# Designing a minibinder against a DUF615 domain-containing protein

The binder covers a surface made of several helices and a short, proline-containing loop on a DUF615 domain-containing protein from a Methylophilaceae bacterium. Arginines and lysines are plentiful here, alongside a pair of phenylalanines.

Target sequence: MDALQDLGVKLTELPHDKLAKLDLPERLLEAVKETKRITSNGALRRQRQYLGSLMREVETAPIIDQIKRWEGKHTEENAYFHQLERLRTRLLEDEHSLSAFLQDYPQADSQQLRTLIRNHHREMAANKPPKSSRELFRLLREITEPKAAQVELPEQD

Starting binder: MSEKVRILADAYIEEWKKYPEPSDEGDKVFEALFAIAKENLSKEEYQELFLIAMKLDPIMESLQ

In silico complex, binder last:
């Protein structure tokens, strides 16, 4: 009244590219798109009730599961990216951190990492854009990117 | 943060959106932006912009 109406409202809050990926029945998709265009509070209330009624006619479990995956993946990805940023900062600022990192990731190319760190400091001194720090972030993501469900980033001290 | 730093940080974000992958064209644009920064910012303001640009990577990557 209730949970289905709330789910319908959730659909109206998704960006268009994600809404398209849900493979919604055409009638429901059209109703969601119409709701995004409504500016009157009274019309919006009626449209949300209509969305709830349409939600009774579809299998909602796949829709709920996909939204939860996006929300969980988004939160998990944000946490991972912040851990990467902290890792990059340690590598750039603490000369002992690279050896510790290589113990955790022996497959990493130590020469490439040392070159990026050195180039970063040269860029700072030469008033150049921080190109090497951006490349280092991308390299760290590539080295540490989890497969399936594992995240192996070092914890912050 | 000064208004000049804010304007240049906003410009950096807009160019990052155009050049999310490494490229020769992007390198030239970022170098031009930081050349403008060198000519218009104090030393302290320049260092602030540099650090802001460094911290934008995780933010911009998370938006892809």
């Amino acid at each position: 009244m209730d949970a289905l109406q709330d789910l319908g409202v959730k659909l109206t809050e998704l960006p268009h590219d994600k809404l398209a990926k849900l493979d919604l029945p055409e009638r429901l998709l059209e109703a969601v798109k119409e709701t995004k265009r409504i500016t009157s509070n009274g019309a919006l209330r009626r449209q949300r009730q209509y969305l709830g009624s349409l939600m009774r006619e579809v299998e909602t479990a796949p829709i709920i599961d996909q939204i939860k995956r996006w929300e969980g993946k988004h939160t998990e990805e944000n946490a991972y990216f912040h851990q990467l940023e902290r890792l990059r900062t340690r590598l750039l600022e603490d000369e002992h951190s690279l050896s510790a990192f290589l113990q955790d990731y022996p497959q990493a190319d130590s020469q490439q990492l040392r070159t990026l760190i050195r180039n970063h400091h040269r860029e700072m001194a030469a008033n150049k854009p921080p190109k090497s720090s951006r490349e280092l972030f991308r390299l760290l993501r590539e080295i540490t990117e989890p497969k399936a469900a594992q995240v192996e980033l070092p914890e912050q001290d | 943060m000064s208004e000049k730093v804010r304007i240049l940080a906003d410009a950096y974000i807009e160019e990052w959106k155009k050049y999310p992958e490494p490229s020769d064209e992007g390198d030239k644009v970022f170098e031009a932006l930081f050349a403008i920064a060198k000519e218009n910012l104090s030393k302290e303001e320049y260092q602030e912009l540099f650090l802001i640009a460094m911290k934008l990577d995780p933010i911009m990557e998370s938006l892809q």

The binder has three helices and 64 residues, so every residue numbered above 64 belongs to the target. All structures and binding outcomes here are computer predictions from a modelled interface, not measurements. Each design is compared with its parent, the best design up to that point.

## 1. F34L

With F34L, the modelled interface deteriorates sharply. In the parent, Phe34 on binder helix 2 lies against Lys128, Pro129 and Pro130 of the target loop. With leucine, the binder cannot be placed reliably. Aromatic rings stack well on prolines, and a smaller, branched side chain probably cannot supply the same flat surface.

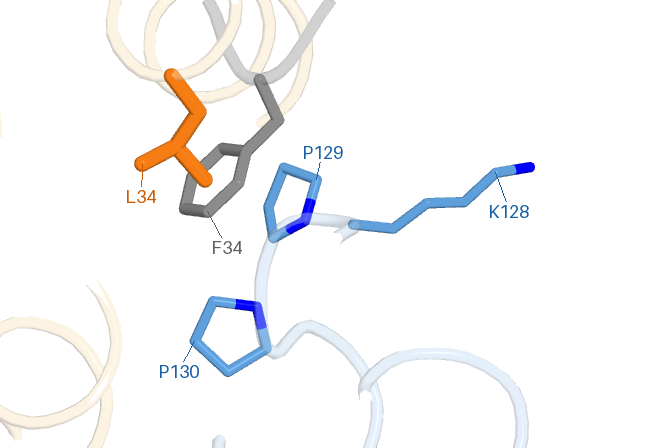
F34L beside target Lys128, Pro129 and Pro130, with the old side chain in gray, the new one in orange and target residues in blue. Each close-up shows one of several predicted models, with close polar atoms joined by dashes; the description keeps to bonds found in a majority of the models.

## 2. D57Q

D57Q leaves the modelled interface about level, and the parent stays. Asp57 on binder helix 3 forms a salt bridge with target Arg88 and rests against Arg134 and Phe137. Glutamine keeps that packing and hydrogen-bonds to Arg88 and the Arg134 backbone. The new bonds may roughly repay the lost charge pairing.

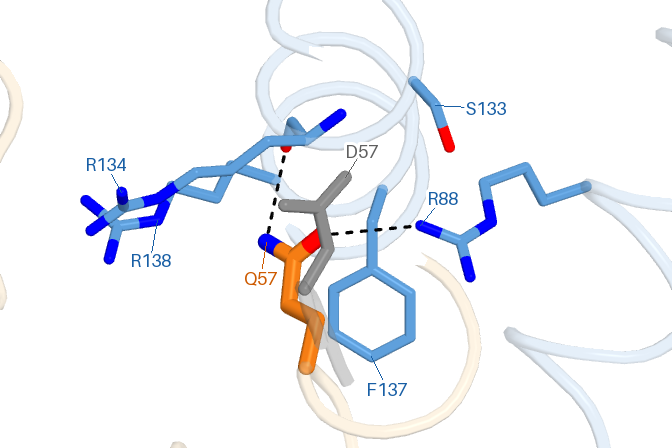
D57Q with target Arg88, Ser133, Arg134, Phe137 and Arg138.

## 3. F34G

F34G is strongly disfavored by the calculation. Glycine removes the binder ring that covers target Lys128, Pro129 and Pro130, and no dependable binding arrangement emerges. Glycine can also loosen a helix, but since helix-friendly leucine fares badly too, the missing ring is the likelier common cause.

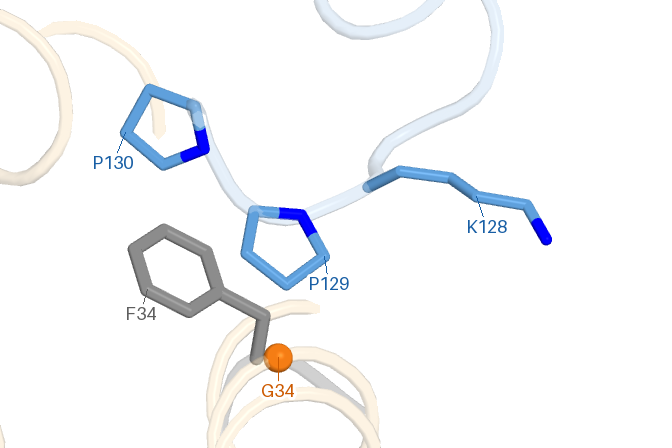
F34G laid onto the parent's pose, with target Lys128, Pro129 and Pro130.

## 4. M54Y

The modelled interface deteriorates with M54Y. Met54 on binder helix 3 fits among target His120, Pro130 and Ser133, while its backbone hydrogen-bonds to Arg88. The tyrosine design's placement is too uncertain to read contacts from. A rigid, bulky ring may not fit a space that flexible methionine can adapt to.

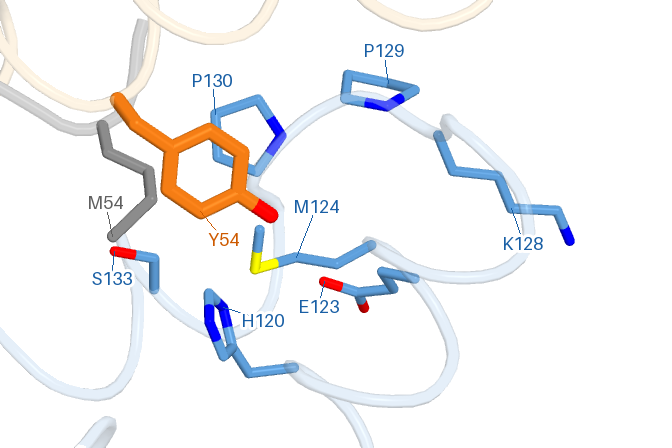
M54Y among target residues including His120, Pro130 and Ser133.

## 5. F30H

The calculation disfavors F30H. Phe30 on binder helix 2 sits against target Pro129, whereas histidine only grazes Pro129 and Arg134. The backbone hydrogen bond from binder Tyr19 to Arg134 also disappears. The smaller, more polar ring seems a poorer cover for the proline, and the starting binder remains the parent.

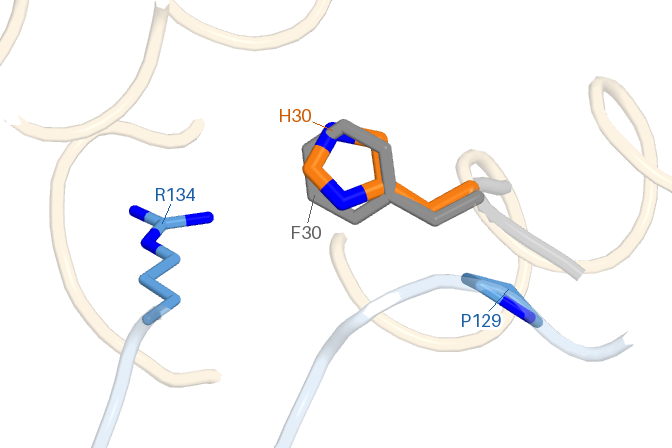
F30H near target Pro129 and Arg134.

## 6. P22I+D57Q

With P22I+D57Q, the modelled interface improves. Pro22, in the loop between binder helices 1 and 2, hardly reaches target Arg138, but isoleucine lies against Arg134, Glu135 and Arg138. Gln57 again trades the Arg88 salt bridge for hydrogen bonds, and binder Phe50 gains contact with Pro129.

Since D57Q alone makes little difference, the gain probably comes from isoleucine covering the hydrocarbon stems of those charged side chains, although it may need Gln57 as a partner. Both mutations are carried forward.

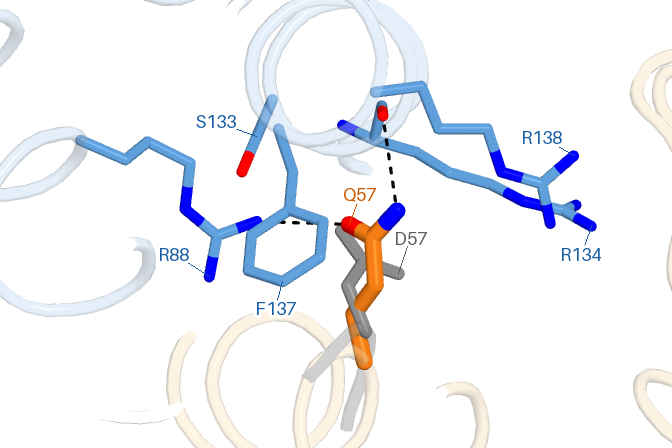
The D57Q mutation of this pair, with target Arg88, Ser133, Arg134, Phe137 and Arg138.

## 7. Q57V

Q57V is disfavored by the calculation relative to the new parent. Valine still touches target Arg134 and Phe137 but cannot make glutamine's hydrogen bonds to Arg88 and the Arg134 backbone. Binder Phe50 also loses contact with Pro129, and binder Pro58 with Phe81. Aspartate and glutamine both engage Arg88, which suggests that this position needs a polar tip.

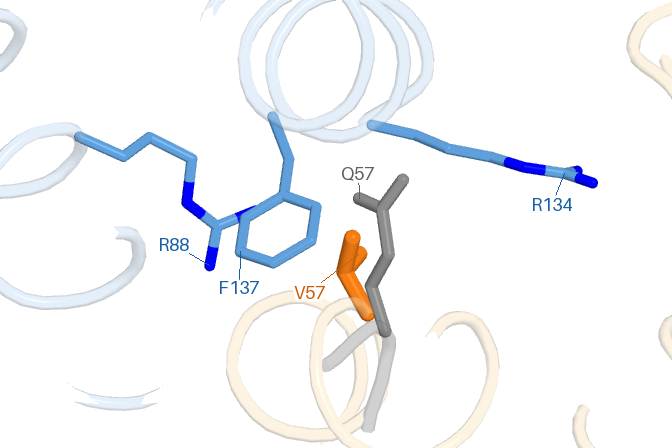
Q57V with the parent laid onto the new pose, showing target Arg88, Arg134 and Phe137.

## 8. K38R

The calculation is essentially indifferent to K38R. Lys38 on binder helix 2 leans on target Asn127, and arginine does the same while adding a hydrogen bond to that residue's backbone. Such a bond may be worth little when it merely replaces one to water. The parent keeps lysine.

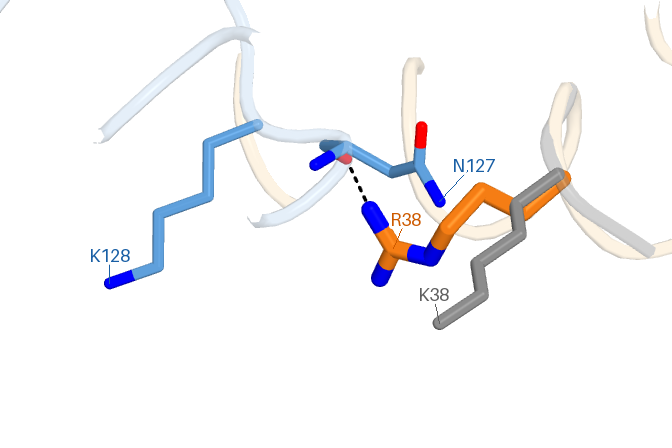
K38R next to target Asn127 and Lys128.

## 9. I22V

Under I22V, the modelled interface deteriorates. Valine is just one carbon smaller, yet it keeps only target Glu135 and lets go of Arg134 and Arg138. Binder Phe50 also loses Pro129. This supports the idea that the binder loop needs enough reach to cover the arginines, which neither proline nor valine provides.

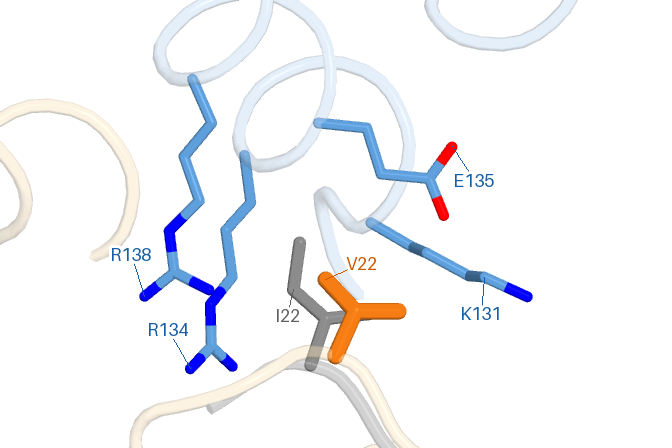
I22V with target Lys131, Arg134, Glu135 and Arg138.

## 10. E61M

E61M is favored by the calculation and joins the parent. Glu61 on binder helix 3 forms salt bridges with target Arg138 and Arg141 and touches Phe137 and Arg138. Methionine gives up the bridges and lies along Arg134, Phe137 and Arg138.

Nearby, binder Gln57 leaves Phe137 and gains hydrogen bonds to Ser133 and the Pro130 backbone. Binder Pro20 loses its backbone bond to Arg138, and Phe50 its contact with Pro129. Exposed salt bridges often contribute little, so nonpolar packing and the resettled glutamine plausibly outweigh these losses.

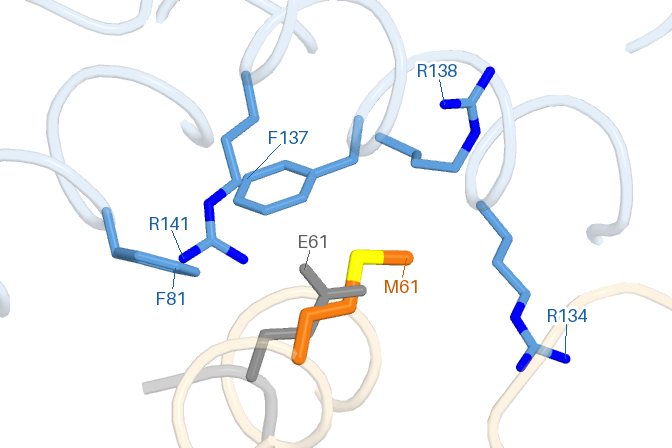
E61M with target Phe81, Arg134, Phe137, Arg138 and Arg141.

## 11. Y19L+F50I

The modelled interface deteriorates with Y19L+F50I. In the binder loop, Tyr19 hydrogen-bonds through its backbone to target Arg134, which leucine only brushes. On helix 3, isoleucine keeps Phe50's contacts with Met124 and Pro130 but misses His120. Binder Phe30 also slips off Pro129. Either mutation could be responsible, and neither is kept.

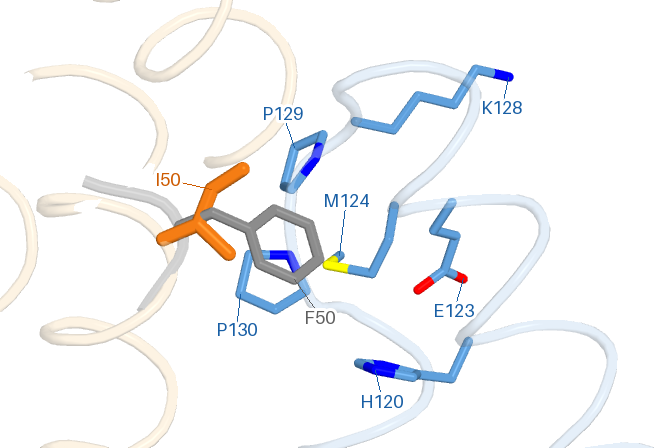
The F50I mutation of this pair, among target residues including His120, Met124 and Pro130.

## 12. S62T

The calculation heavily disfavors S62T. Ser62, near the end of binder helix 3, rests on target Phe81, while threonine meets Asn78 instead. Binder Gln57 loses its bonds to Pro130 and Ser133 and returns to Phe137. New hydrogen bonds, from binder Pro20 to Arg138 and from Tyr46 to the Lys128 backbone, evidently do not compensate. The added methyl group may disturb how the helix end sits.

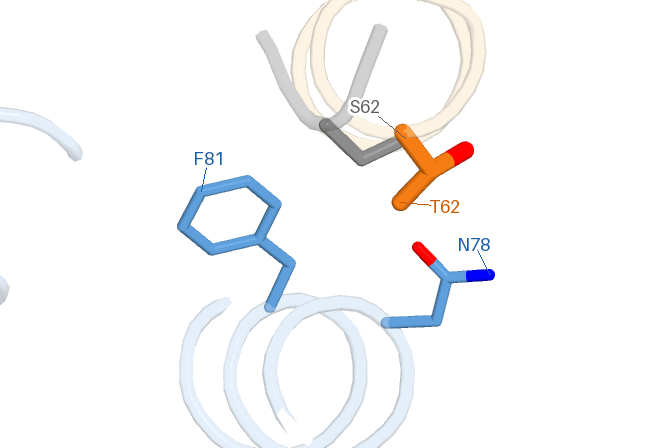
S62T with the parent laid onto the new pose, showing target Asn78 and Phe81.

## 13. E21D

E21D makes the modelled interface deteriorate. Glu21 in the binder loop scarcely meets target Arg134, and aspartate only skims Arg134 and Arg138, so direct contacts explain little. The cost may be indirect: binder Ile22 loses Arg134, and Gln57 loses its bonds to Pro130 and Ser133, although Pro20, Phe50 and Gln57 each regain an earlier contact.

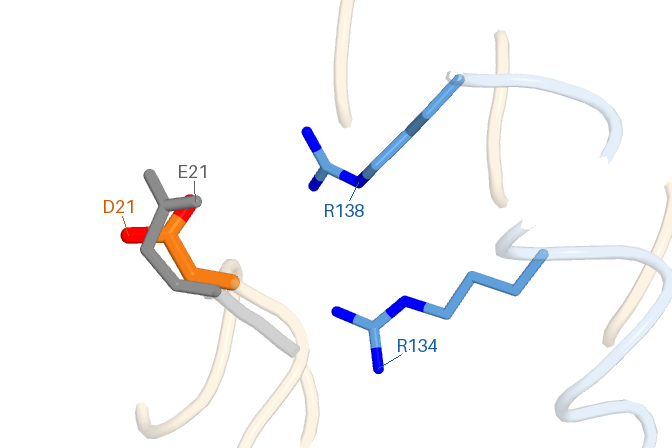
E21D near target Arg134 and Arg138.

## 14. M61V

M61V is disfavored by the calculation. Where binder Met61 spans target Arg134, Phe137 and Arg138, valine touches only Phe81. Binder Gln57 again swaps its bonds to Pro130 and Ser133 for contact with Phe137, and Tyr46 gains a bond to the Lys128 backbone. Being nonpolar is apparently not enough here, and methionine's length and flexibility probably matter.

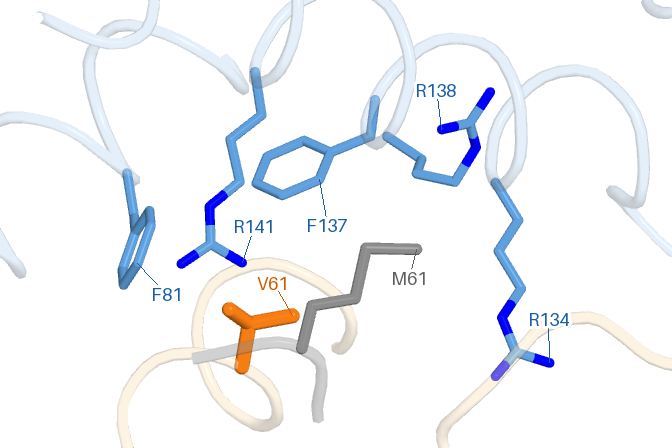
M61V with target Phe81, Arg134, Phe137, Arg138 and Arg141.

## 15. S62I

With S62I, the modelled interface deteriorates severely. Isoleucine touches target Phe81 just as binder Ser62 does, so the contacts do not explain the drop. Threonine and isoleucine are both larger than serine and branched at the beta carbon, which hints that bulk or branching is poorly tolerated here.

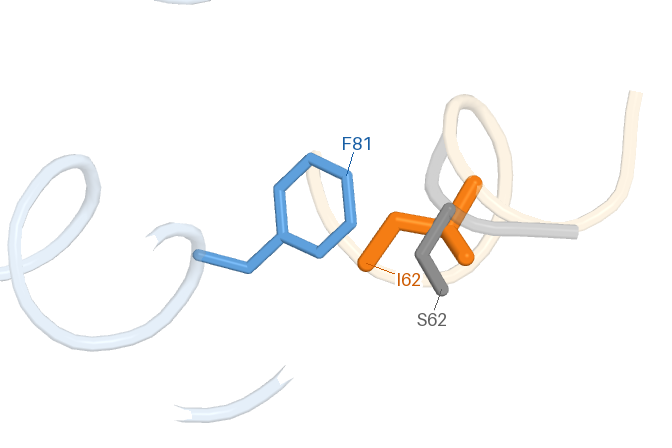
S62I beside target Phe81.

## 16. E15Y

The modelled interface improves greatly with E15Y, and the mutation is kept. Glu15 on binder helix 1 has no consistent contact with the target, whereas tyrosine hydrogen-bonds to Arg134. Binder Asp27 gains a salt bridge to the same arginine, and Phe30 extends onto Pro130 and Lys131.

In exchange, the backbones of binder Tyr19 and Pro20 release Arg134, and Ile22 loses Glu135. Tyrosine seems to help settle the arginine among side-chain partners, including one that balances its charge.

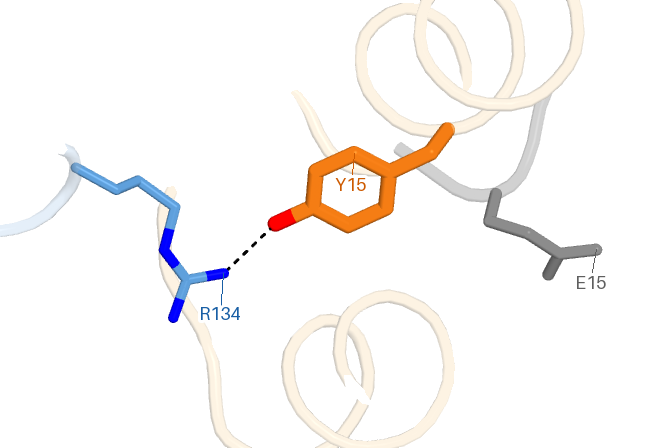
E15Y beside target Arg134.

## The resulting binder

The best design overall is E15Y+P22I+D57Q+E61M. The calculation favors it strongly over the start, and its interface is predicted with confidence.

Final binder: MSEKVRILADAYIEYWKKYPEISDEGDKVFEALFAIAKENLSKEEYQELFLIAMKLQPIMMSLQ

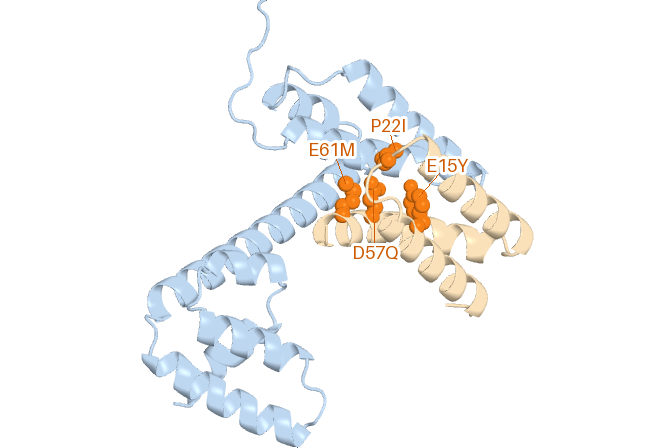
The whole final complex, with the target in pale blue, the binder in pale orange and side chains that differ from the start as orange spheres.

## What this target wants from a binder

Over the target's Pro129 and Pro130, the predictions favor nonpolar aromatic rings at binder positions 30 and, especially, 34. Next to them, Phe50 covers His120 and Met124, though its contribution is not isolated, and flexible methionine is preferred to tyrosine at 54. Binder Lys38 and Tyr46 hydrogen-bond to the backbone of the target loop.

Around target Arg134, the predictions favor a mixture of packing and polar partners: tyrosine at 15 for a hydrogen bond and isoleucine at 22 for reach, with Trp16 and Asp27 completing the surroundings. On helix 3, they favor a polar side chain at 57 that engages Arg88, a long, flexible nonpolar one at 61 against Phe137, and a small serine at 62 beside Phe81.

The calculations argue against removing the ring at 34, putting histidine at 30, shortening the side chain at 21, using valine at 22, 57 or 61, and placing beta-branched residues at 62. Although this surface is rich in arginine, acidic partners are not automatically favored, and covering an arginine's stem can serve the modelled interface better than pairing with its charge.